# Changes to a helical minibinder against an MmcQ/YjbR family protein

The binder covered a patch of strands and neighbouring loops on the MmcQ/YjbR family DNA-binding protein from an Acidimicrobiia bacterium. This surface mixed aromatic side chains with positively charged arginines.

Target sequence: MTIESRRQRLIELAESLPEVTVEPGGDDNDHLGLSVRDRRFGWYLEDHHDDGVIALTCKAPPGVNTELADADPDRFFIPSYTGPRGWIGVRLDLNEVDWDHIDHLLEDAYRLTAPKSLVTQMEDNRPLP

Starting binder, 65 residues: SEFEERVRELMQNEDAADEIMDVVQEAAVNGQEDHLRTIIELLEQVEGKPEFQELASEIEADFEQ

The two are predicted to dock like this:
Amino acid sequence: MTIESRRQRLIELAESLPEVTVEPGGDDNDHLGLSVRDRRFGWYLEDHHDDGVIALTCKAPPGVNTELADADPDRFFIPSYTGPRGWIGVRLDLNEVDWDHIDHLLEDAYRLTAPKSLVTQMEDNRPLP
Amino acid sequence: SEFEERVRELMQNEDAADEIMDVVQEAAVNGQEDHLRTIIELLEQVEGKPEFQELASEIEADFEQ
């Protein structure tokens, strides 16, 4: 997948959640902020300047960020600034990206951030397991 | 400055820590080190709010790395 198609896939997953806004960060549109009701819950990051890493950072349930980063440090990392507050980073630039897992990470971040009424709406719109 | 006034305004809100962390993350992704330093200094200047002192320390630890 190209960089642009990974960006578009992330946008599609985020916009499938009720009332999520996806906003460009900065002048270059390399970063996208993910928010619901003016509360930021994630970032899509394209960082060409240092190492070309593409990542999602988002809120995670308590302890999940360290658990995932310890278990699979090639894919997961603790983001600067937000990591102490429970955020997880996941690379999107690896050869294979598990988009079902990305969708679940976004769903959890949304659930931690959105009002309960919107969470209920999200759960009503999602396929049953 | 306008940025300082924006941060001071956010510091008055009940959810100040969450709102300030949003601004910190935006500054970090945009490489705005002067903004990060300003946030730390403003948080450290507030007396009687240990949550701001804790937040400043968290931000400073990553900023100095």
């Amino acid at each position: 997948m190209t960089i642009e198609s990974r960006r578009q896939r992330l946008i599609e997953l985020a916009e499938s959640l009720p009332e999520v806004t996806v906003e460009p960060g900065g002048d270059d549109n390399d970063h996208l902020g993910l928010s619901v009701r003016d509360r930021r819950f994630g970032w899509y990051l394209e960082d060409h300047h240092d190492d070309g890493v593409i990542a999602l950072t988002c809120k995670a349930p308590p302890g999940v960020n360290t658990e995932l980063a310890d278990a699979d440090p090639d894919r997961f990392f603790i983001p600067s600034y937000t990591g102490p507050r429970g955020w997880i980073g996941v690379r999107l630039d690896l050869n294979e990206v598990d988009w079902d897992h990305i969708d679940h990470l976004l769903e959890d971040a949304y659930r931690l951030t959105a009002p309960k009424s919107l969470v209920t709406q999200m759960e009503d719109n999602r396929p049953l397991p | 400055s306008e940025f300082e006034e924006r941060v001071r305004e956010l510091m008055q809100n009940e959810d100040a820590a969450d709102e300030i962390m949003d601004v910190v993350q935006e500054a970090a992704v945009n490489g705005q080190e002067d903004h990060l330093r300003t946030i730390i200094e403003l948080l450290e200047q507030v007396e009687g709010k240990p949550e701001f002192q804790e937040l400043a320390s968290e931000i400073e630890a990553d900023f100095e790395q």

All structures were predicted, and every binding outcome was computed from them rather than measured. Each step changed the parent sequence, the best binder so far. Residues below belong to the binder unless assigned to the target.

## Step 1: Positions 22, 30, 59 and 62

Changing aspartate 22 to lysine, asparagine 30 to aspartate, isoleucine 59 to methionine and aspartate 62 to glutamate gave a variant predicted to bind worse, so the parent stayed. It could not be placed reliably on the target. Lys22 may have been repelled by target Arg40, while the changes at 59 and 62 risked disturbing contacts with target Tyr81.

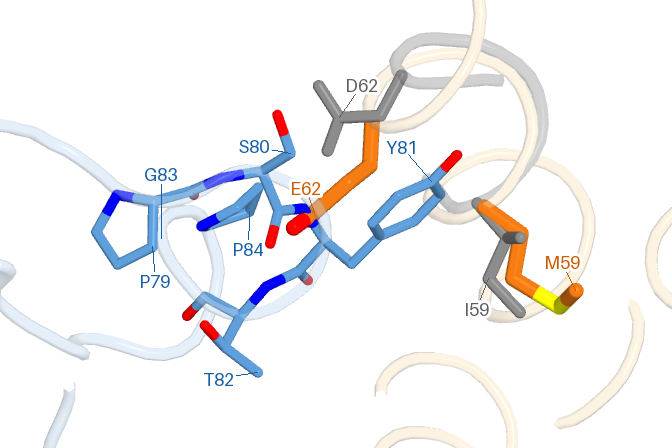
Aspartate 62 to glutamate and isoleucine 59 to methionine, overlaid on the parent pose near target Ser80 and Tyr81, with old side chains gray, new ones orange and target residues blue. The close-ups each come from a single predicted structure, whose polar contacts are dashed; the discussion ignores those that don't recur across predictions.

## Step 2: Positions 21 and 58

Methionine 21 to leucine and glutamate 58 to glutamine left predicted binding about the same and were not kept. Met21 had rested against target Tyr81 and Thr82; Leu21 met target Arg85 instead. Neutral Gln58 lost the salt bridge to that arginine, a loss the new packing perhaps offset.

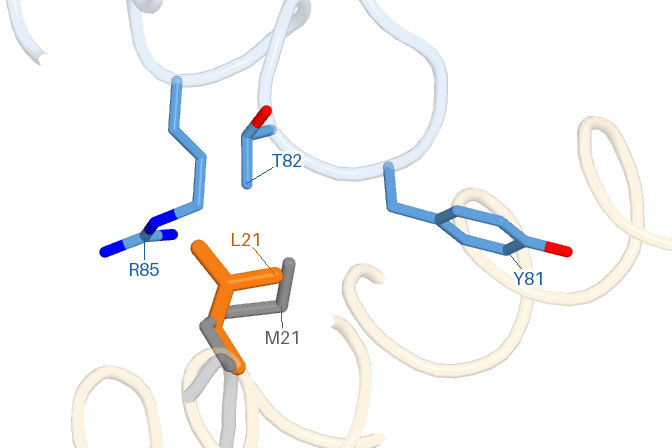
Methionine 21 to leucine beside target Tyr81, Thr82 and Arg85.

## Step 3: Positions 22 and 59

With aspartate 22 to glutamate and isoleucine 59 to leucine, the design was expected to be a much stronger binder and became the parent sequence. In helix 2, Asp22 had only grazed target Arg40; Glu22, one methylene longer, lay against it and hydrogen-bonded to its backbone. Leu59 preserved packing against target Tyr81. The extra reach seemed the likelier cause, although neither change was tested alone.

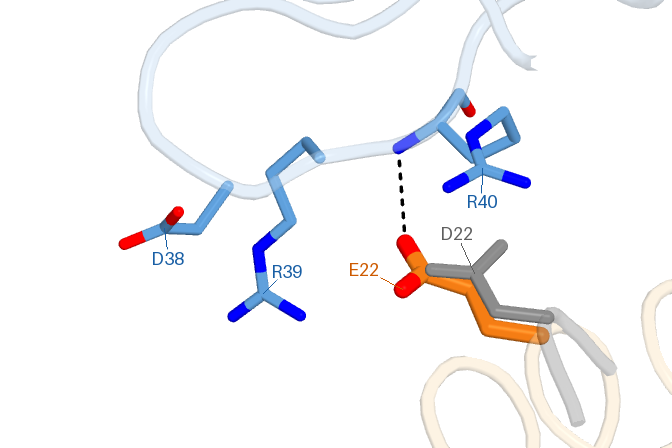
Aspartate 22 to glutamate beside target Asp38, Arg39 and Arg40.

## Step 4: Positions 24, 29, 36 and 63

Valine 24 to threonine, valine 29 to asparagine, leucine 36 to threonine and phenylalanine 63 to tyrosine produced a design predicted to bind far worse, and it was dropped. No dependable complex emerged. Val24 and Leu36 had contacted target Tyr81, and Val29 had covered target His31, Trp43 and Leu45. Polar replacements probably suited these largely hydrophobic surfaces poorly.

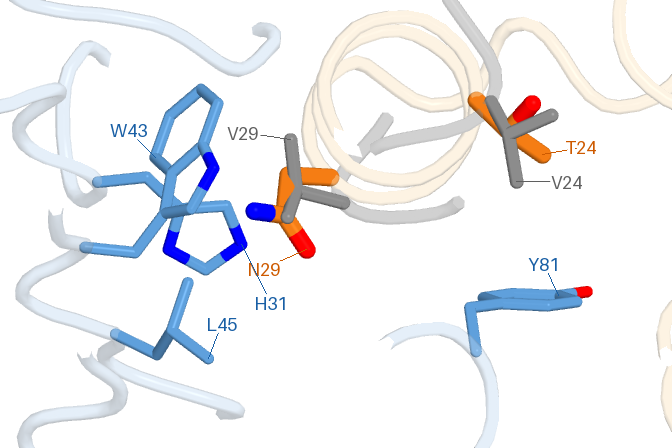
Valine 29 to asparagine and valine 24 to threonine near target His31, Trp43, Leu45 and Tyr81.

## Step 5: Positions 19, 22, 58 and 59

This step combined glutamate 19 to tryptophan, glutamate 22 to aspartate, glutamate 58 to aspartate and leucine 59 to lysine. Expected to be a much weaker binder, the variant was discarded. Its placement was uncertain, but the shorter acids may have reached target Arg40 and Arg85 less well, and lysine put a charge where leucine had met target Tyr81.

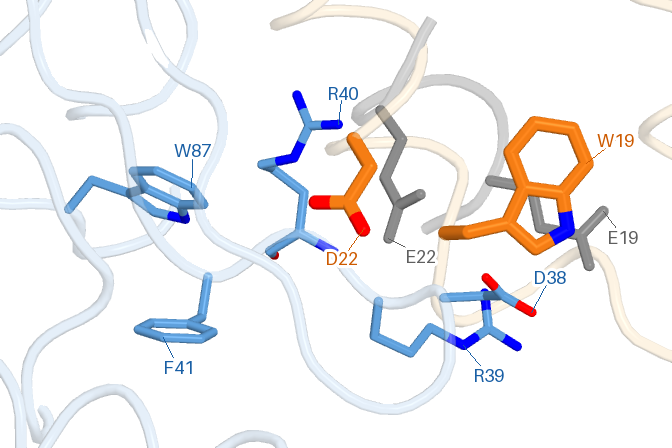
Glutamate 22 to aspartate and glutamate 19 to tryptophan, overlaid on the parent pose near target Arg39, Arg40 and Trp87.

## Step 6: Positions 19 and 63

After glutamate 19 to lysine and phenylalanine 63 to tyrosine, the design was predicted to bind far worse, and the parent stood. Neither residue at 19 had a stable target partner, and both rings at 63 merely brushed target Tyr81. The contacts did not explain the loss, though reversing a charge near an arginine-rich surface could have mattered.

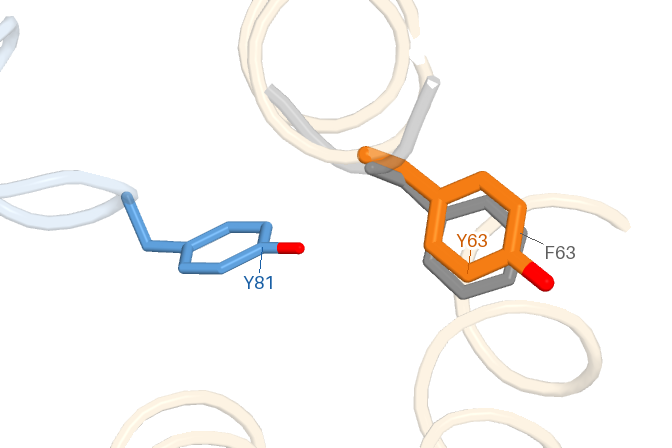
Phenylalanine 63 to tyrosine beside target Tyr81.

## Step 7: Positions 26 and 58

Glutamate 26 to aspartate and glutamate 58 to aspartate made predicted binding much worse and were set aside. Glu26 had skimmed target Arg40 and Trp43, whereas Asp26 formed a salt bridge with that arginine. Asp58, however, lost the bridge to target Arg85 and scarcely reached target Pro84. That loss alone was an incomplete explanation, since step 2 had tolerated it.

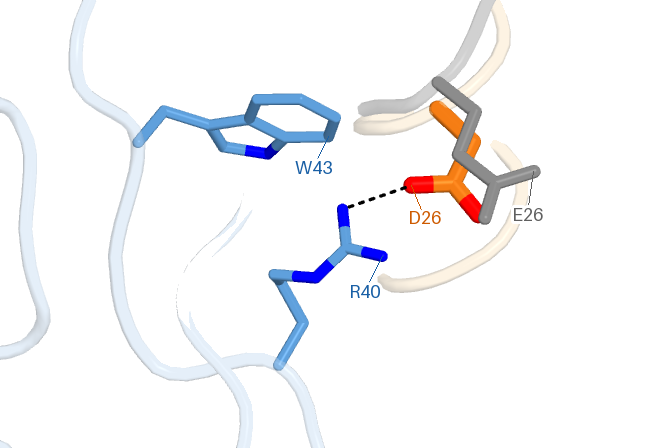
Glutamate 26 to aspartate beside target Arg40 and Trp43.

## Step 8: Positions 5 and 62

The variant with glutamate 5 to alanine and aspartate 62 to serine was predicted to bind better, and both changes were carried forward. Position 5, in helix 1, remained outside the interface. Like aspartate, Ser62 sat against target Ser80 and Tyr81 and hydrogen-bonded to the latter's backbone. These unchanged contacts left the gain unexplained, but showed that the modelled bond needed no charge.

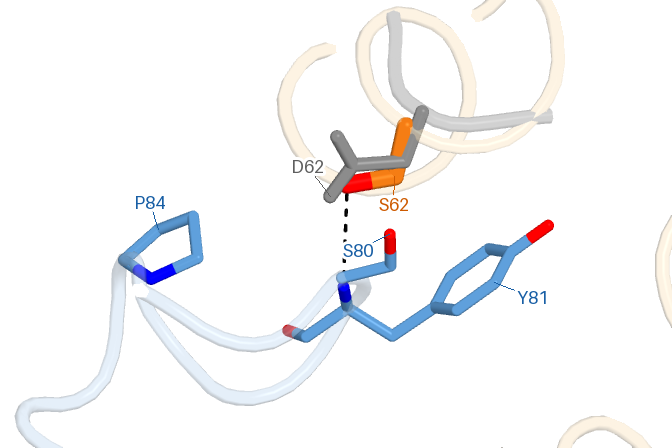
Aspartate 62 to serine beside target Ser80, Tyr81 and Pro84.

## Step 9: Positions 21, 26, 55 and 62

Methionine 21 to leucine, glutamate 26 to aspartate, leucine 55 to valine and serine 62 to phenylalanine came next. The result was expected to be a far weaker binder and was not retained. It had no trustworthy bound arrangement. Phenylalanine, bulky and lacking a hydroxyl, may have disrupted the bond to target Tyr81. Met21's packing and Glu26's salt bridge, now present with target Arg40, were also at risk.

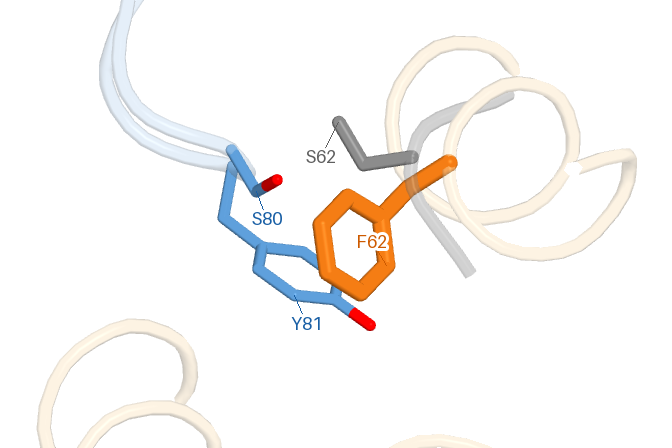
Serine 62 to phenylalanine, overlaid on the parent pose beside target Ser80 and Tyr81.

## Step 10: Positions 26 and 28

With glutamate 26 to phenylalanine and alanine 28 to threonine, the design was predicted to bind much worse and was dropped. Position 26 exchanged its salt bridge to target Arg40 for contact with target Gly25, while Thr28 still met target Tyr81. Asn30 gained hydrogen bonds to the target's Gly25 backbone and Asn29, but binder Val29 left target Leu45. The new contacts apparently could not replace the old.

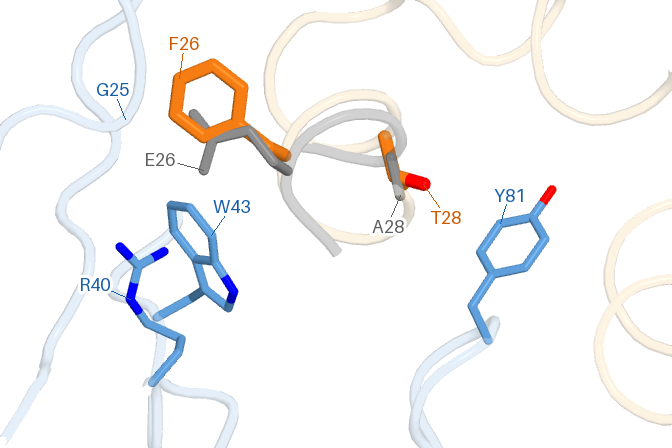
Glutamate 26 to phenylalanine and alanine 28 to threonine near target Gly25, Arg40, Trp43 and Tyr81.

## Step 11: Positions 26 and 36

Glutamate 26 to glycine and leucine 36 to alanine gave what was expected to be a much weaker binder, leaving the parent in place. Gly26 lost the bridge to target Arg40, and Ala36, in helix 3, no longer reached target Tyr81. Glycine may also have loosened helix 2. New contacts from Asp18, Glu19 and Met21 to target Arg85, Arg39 and Trp87, respectively, did not compensate.

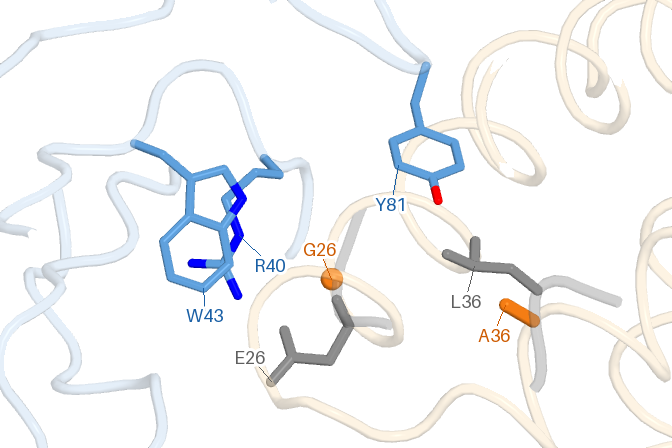
Glutamate 26 to glycine and leucine 36 to alanine near target Arg40, Trp43 and Tyr81.

## Step 12: Positions 22 and 63

Glutamate 22 to aspartate and phenylalanine 63 to proline sharply weakened predicted binding, and neither was kept. The complex could not be modelled with confidence. Shortening Glu22 plausibly cost its bond to the backbone of target Arg40, while proline, lacking an amide hydrogen, may have frayed helix 4.

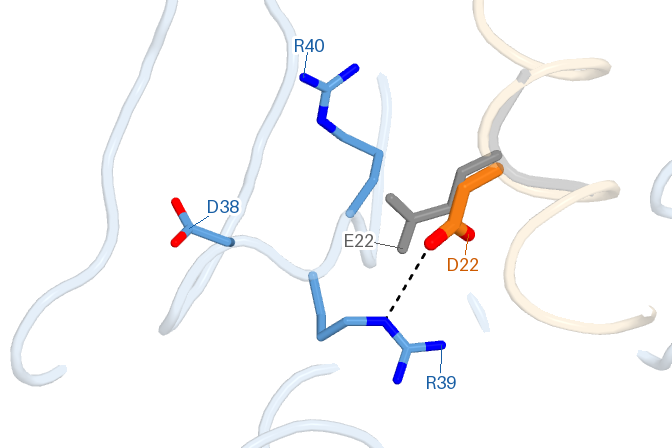
Glutamate 22 to aspartate beside target Asp38, Arg39 and Arg40.

## Step 13: Positions 17, 33, 54 and 63

Alanine 17 to valine, glutamate 33 to arginine, glutamate 54 to glutamine and phenylalanine 63 to tyrosine were made together. This design was expected to be a stronger binder and became the parent sequence. Val17 and Gln54 lightly touched target Arg85, and Arg33 grazed target Tyr81, where their predecessors had no lasting contacts. Position 63 stayed marginal. No single change could be credited, but Tyr63, also present in steps 4 and 6, was evidently tolerable here.

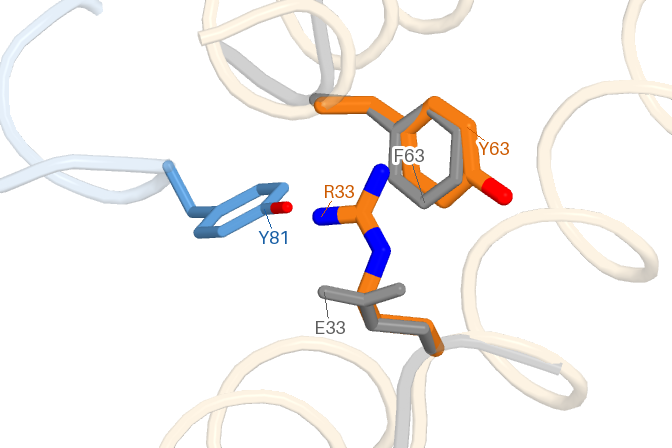
Phenylalanine 63 to tyrosine and glutamate 33 to arginine beside target Tyr81.

## Step 14: Positions 25, 29, 58 and 62

Carrying glutamine 25 to arginine, valine 29 to histidine, glutamate 58 to tyrosine and serine 62 to methionine, the next variant was predicted to bind far worse and was discarded. Its position on the target was unresolved. Gln25 had hydrogen-bonded to target Trp43 and nestled against target Thr82 and Trp87. Larger residues may have crowded the interface, and Tyr58 could not supply a salt bridge to target Arg85.

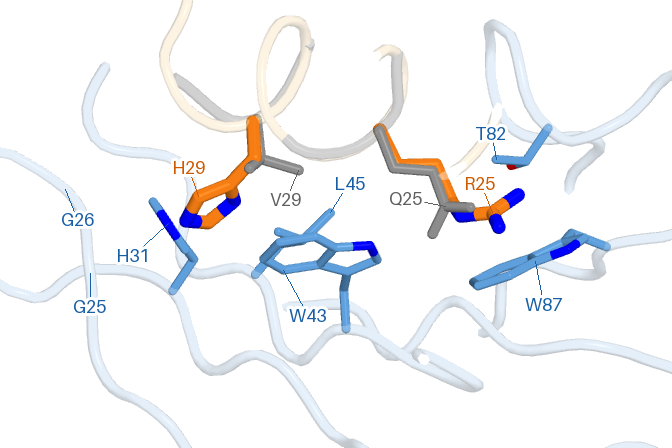
Glutamine 25 to arginine and valine 29 to histidine, overlaid on the parent pose near target His31, Trp43, Leu45 and Trp87.

## Step 15: Positions 55 and 65

Leucine 55 to aspartate and glutamine 65 to proline greatly worsened predicted binding, so the parent remained. No convincing complex was obtained, although Leu55 had only brushed target Arg85 and terminal Gln65 had no regular target partner. Replacing a helix-favoring hydrophobic residue with aspartate perhaps destabilized the binder's own fold.

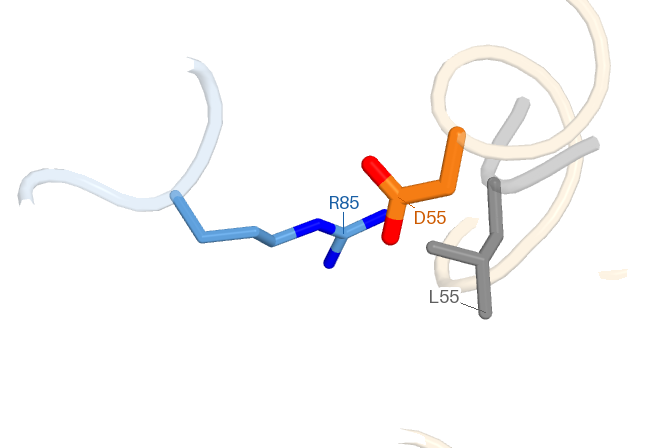
Leucine 55 to aspartate, overlaid on the parent pose beside target Arg85.

## Step 16: Positions 7 and 57

With valine 7 to isoleucine and serine 57 to arginine, the design was predicted to bind about as well as the parent, which was retained. Neither position engaged the target steadily, before or after. Glu26 lost its salt bridge to target Arg40, suggesting that this bridge alone did not account for steps 10 and 11.

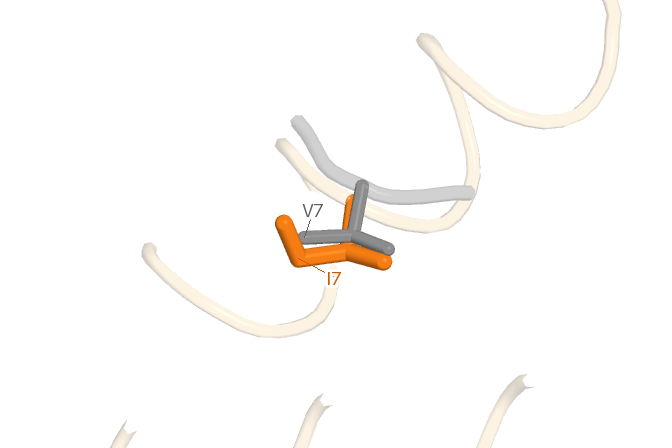
Valine 7 to isoleucine, with no target residue close enough to draw.

## Step 17: Positions 22, 25, 29 and 62

Glutamate 22 to aspartate, glutamine 25 to leucine, valine 29 to phenylalanine and serine 62 to glutamine yielded a design expected to be a far weaker binder, and it was not adopted. Asp22 traded the backbone hydrogen bond with target Arg40 for a salt bridge. Leu25 lost the bond to target Trp43 and the contact with target Trp87, while Phe29 and Gln62 kept their predecessors' partners. Leu59 replaced Leu36 against target Tyr81, and Glu26 lost its bridge. The missing hydrogen bonds offered a plausible, unproven cause.

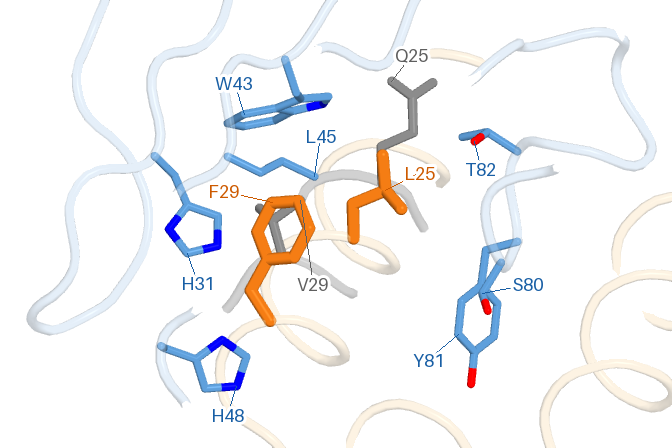
Valine 29 to phenylalanine and glutamine 25 to leucine near target His31, Trp43, Leu45 and Thr82.

## The resulting design and what the predictions favored

The best design came from step 13. It had a confidently modelled interface and was predicted to bind far better than the start, carrying Ala5, Val17, Glu22, Arg33, Gln54, Leu59, Ser62 and Tyr63.

Final sequence: SEFEARVRELMQNEDAVDEIMEVVQEAAVNGQRDHLRTIIELLEQVEGKPEFQQLASELEASYEQ

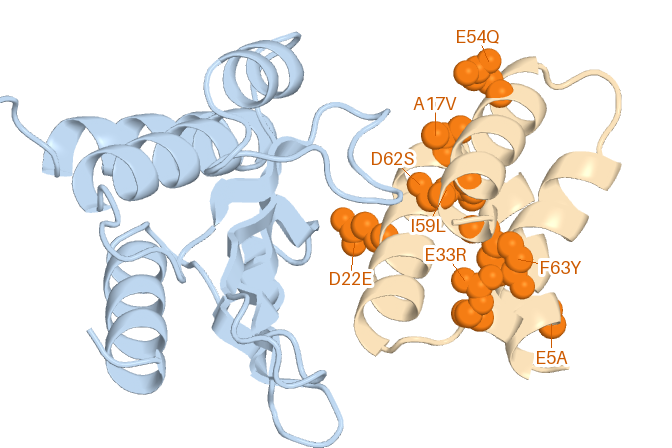
The whole final complex, with the target pale blue, the binder pale orange and side chains differing from the start as orange spheres.

Helix 2 carried most of the interface. The predictions favored glutamate at 22, long enough to reach the backbone of target Arg40, with another glutamate at 26 beside that arginine. They also favored glutamine at 25 to hydrogen-bond with target Trp43, and compact, nonpolar valine at 29 against target His31, Trp43 and Leu45.

Around target Tyr81, the preferred arrangement combined nonpolar Val24, Ala28 and Leu36 with a small hydrogen-bonding residue at 62. Met21 against target Thr82 and Glu58 paired with target Arg85 completed the site, though they tolerated one joint replacement.

Because changes came in groups, the cautions remained inferences. The predictions argued against shortening the interface glutamates, making the hydrophobic contacts polar, adding bulk at 29 or 62, and putting glycine or proline into the contacting helices.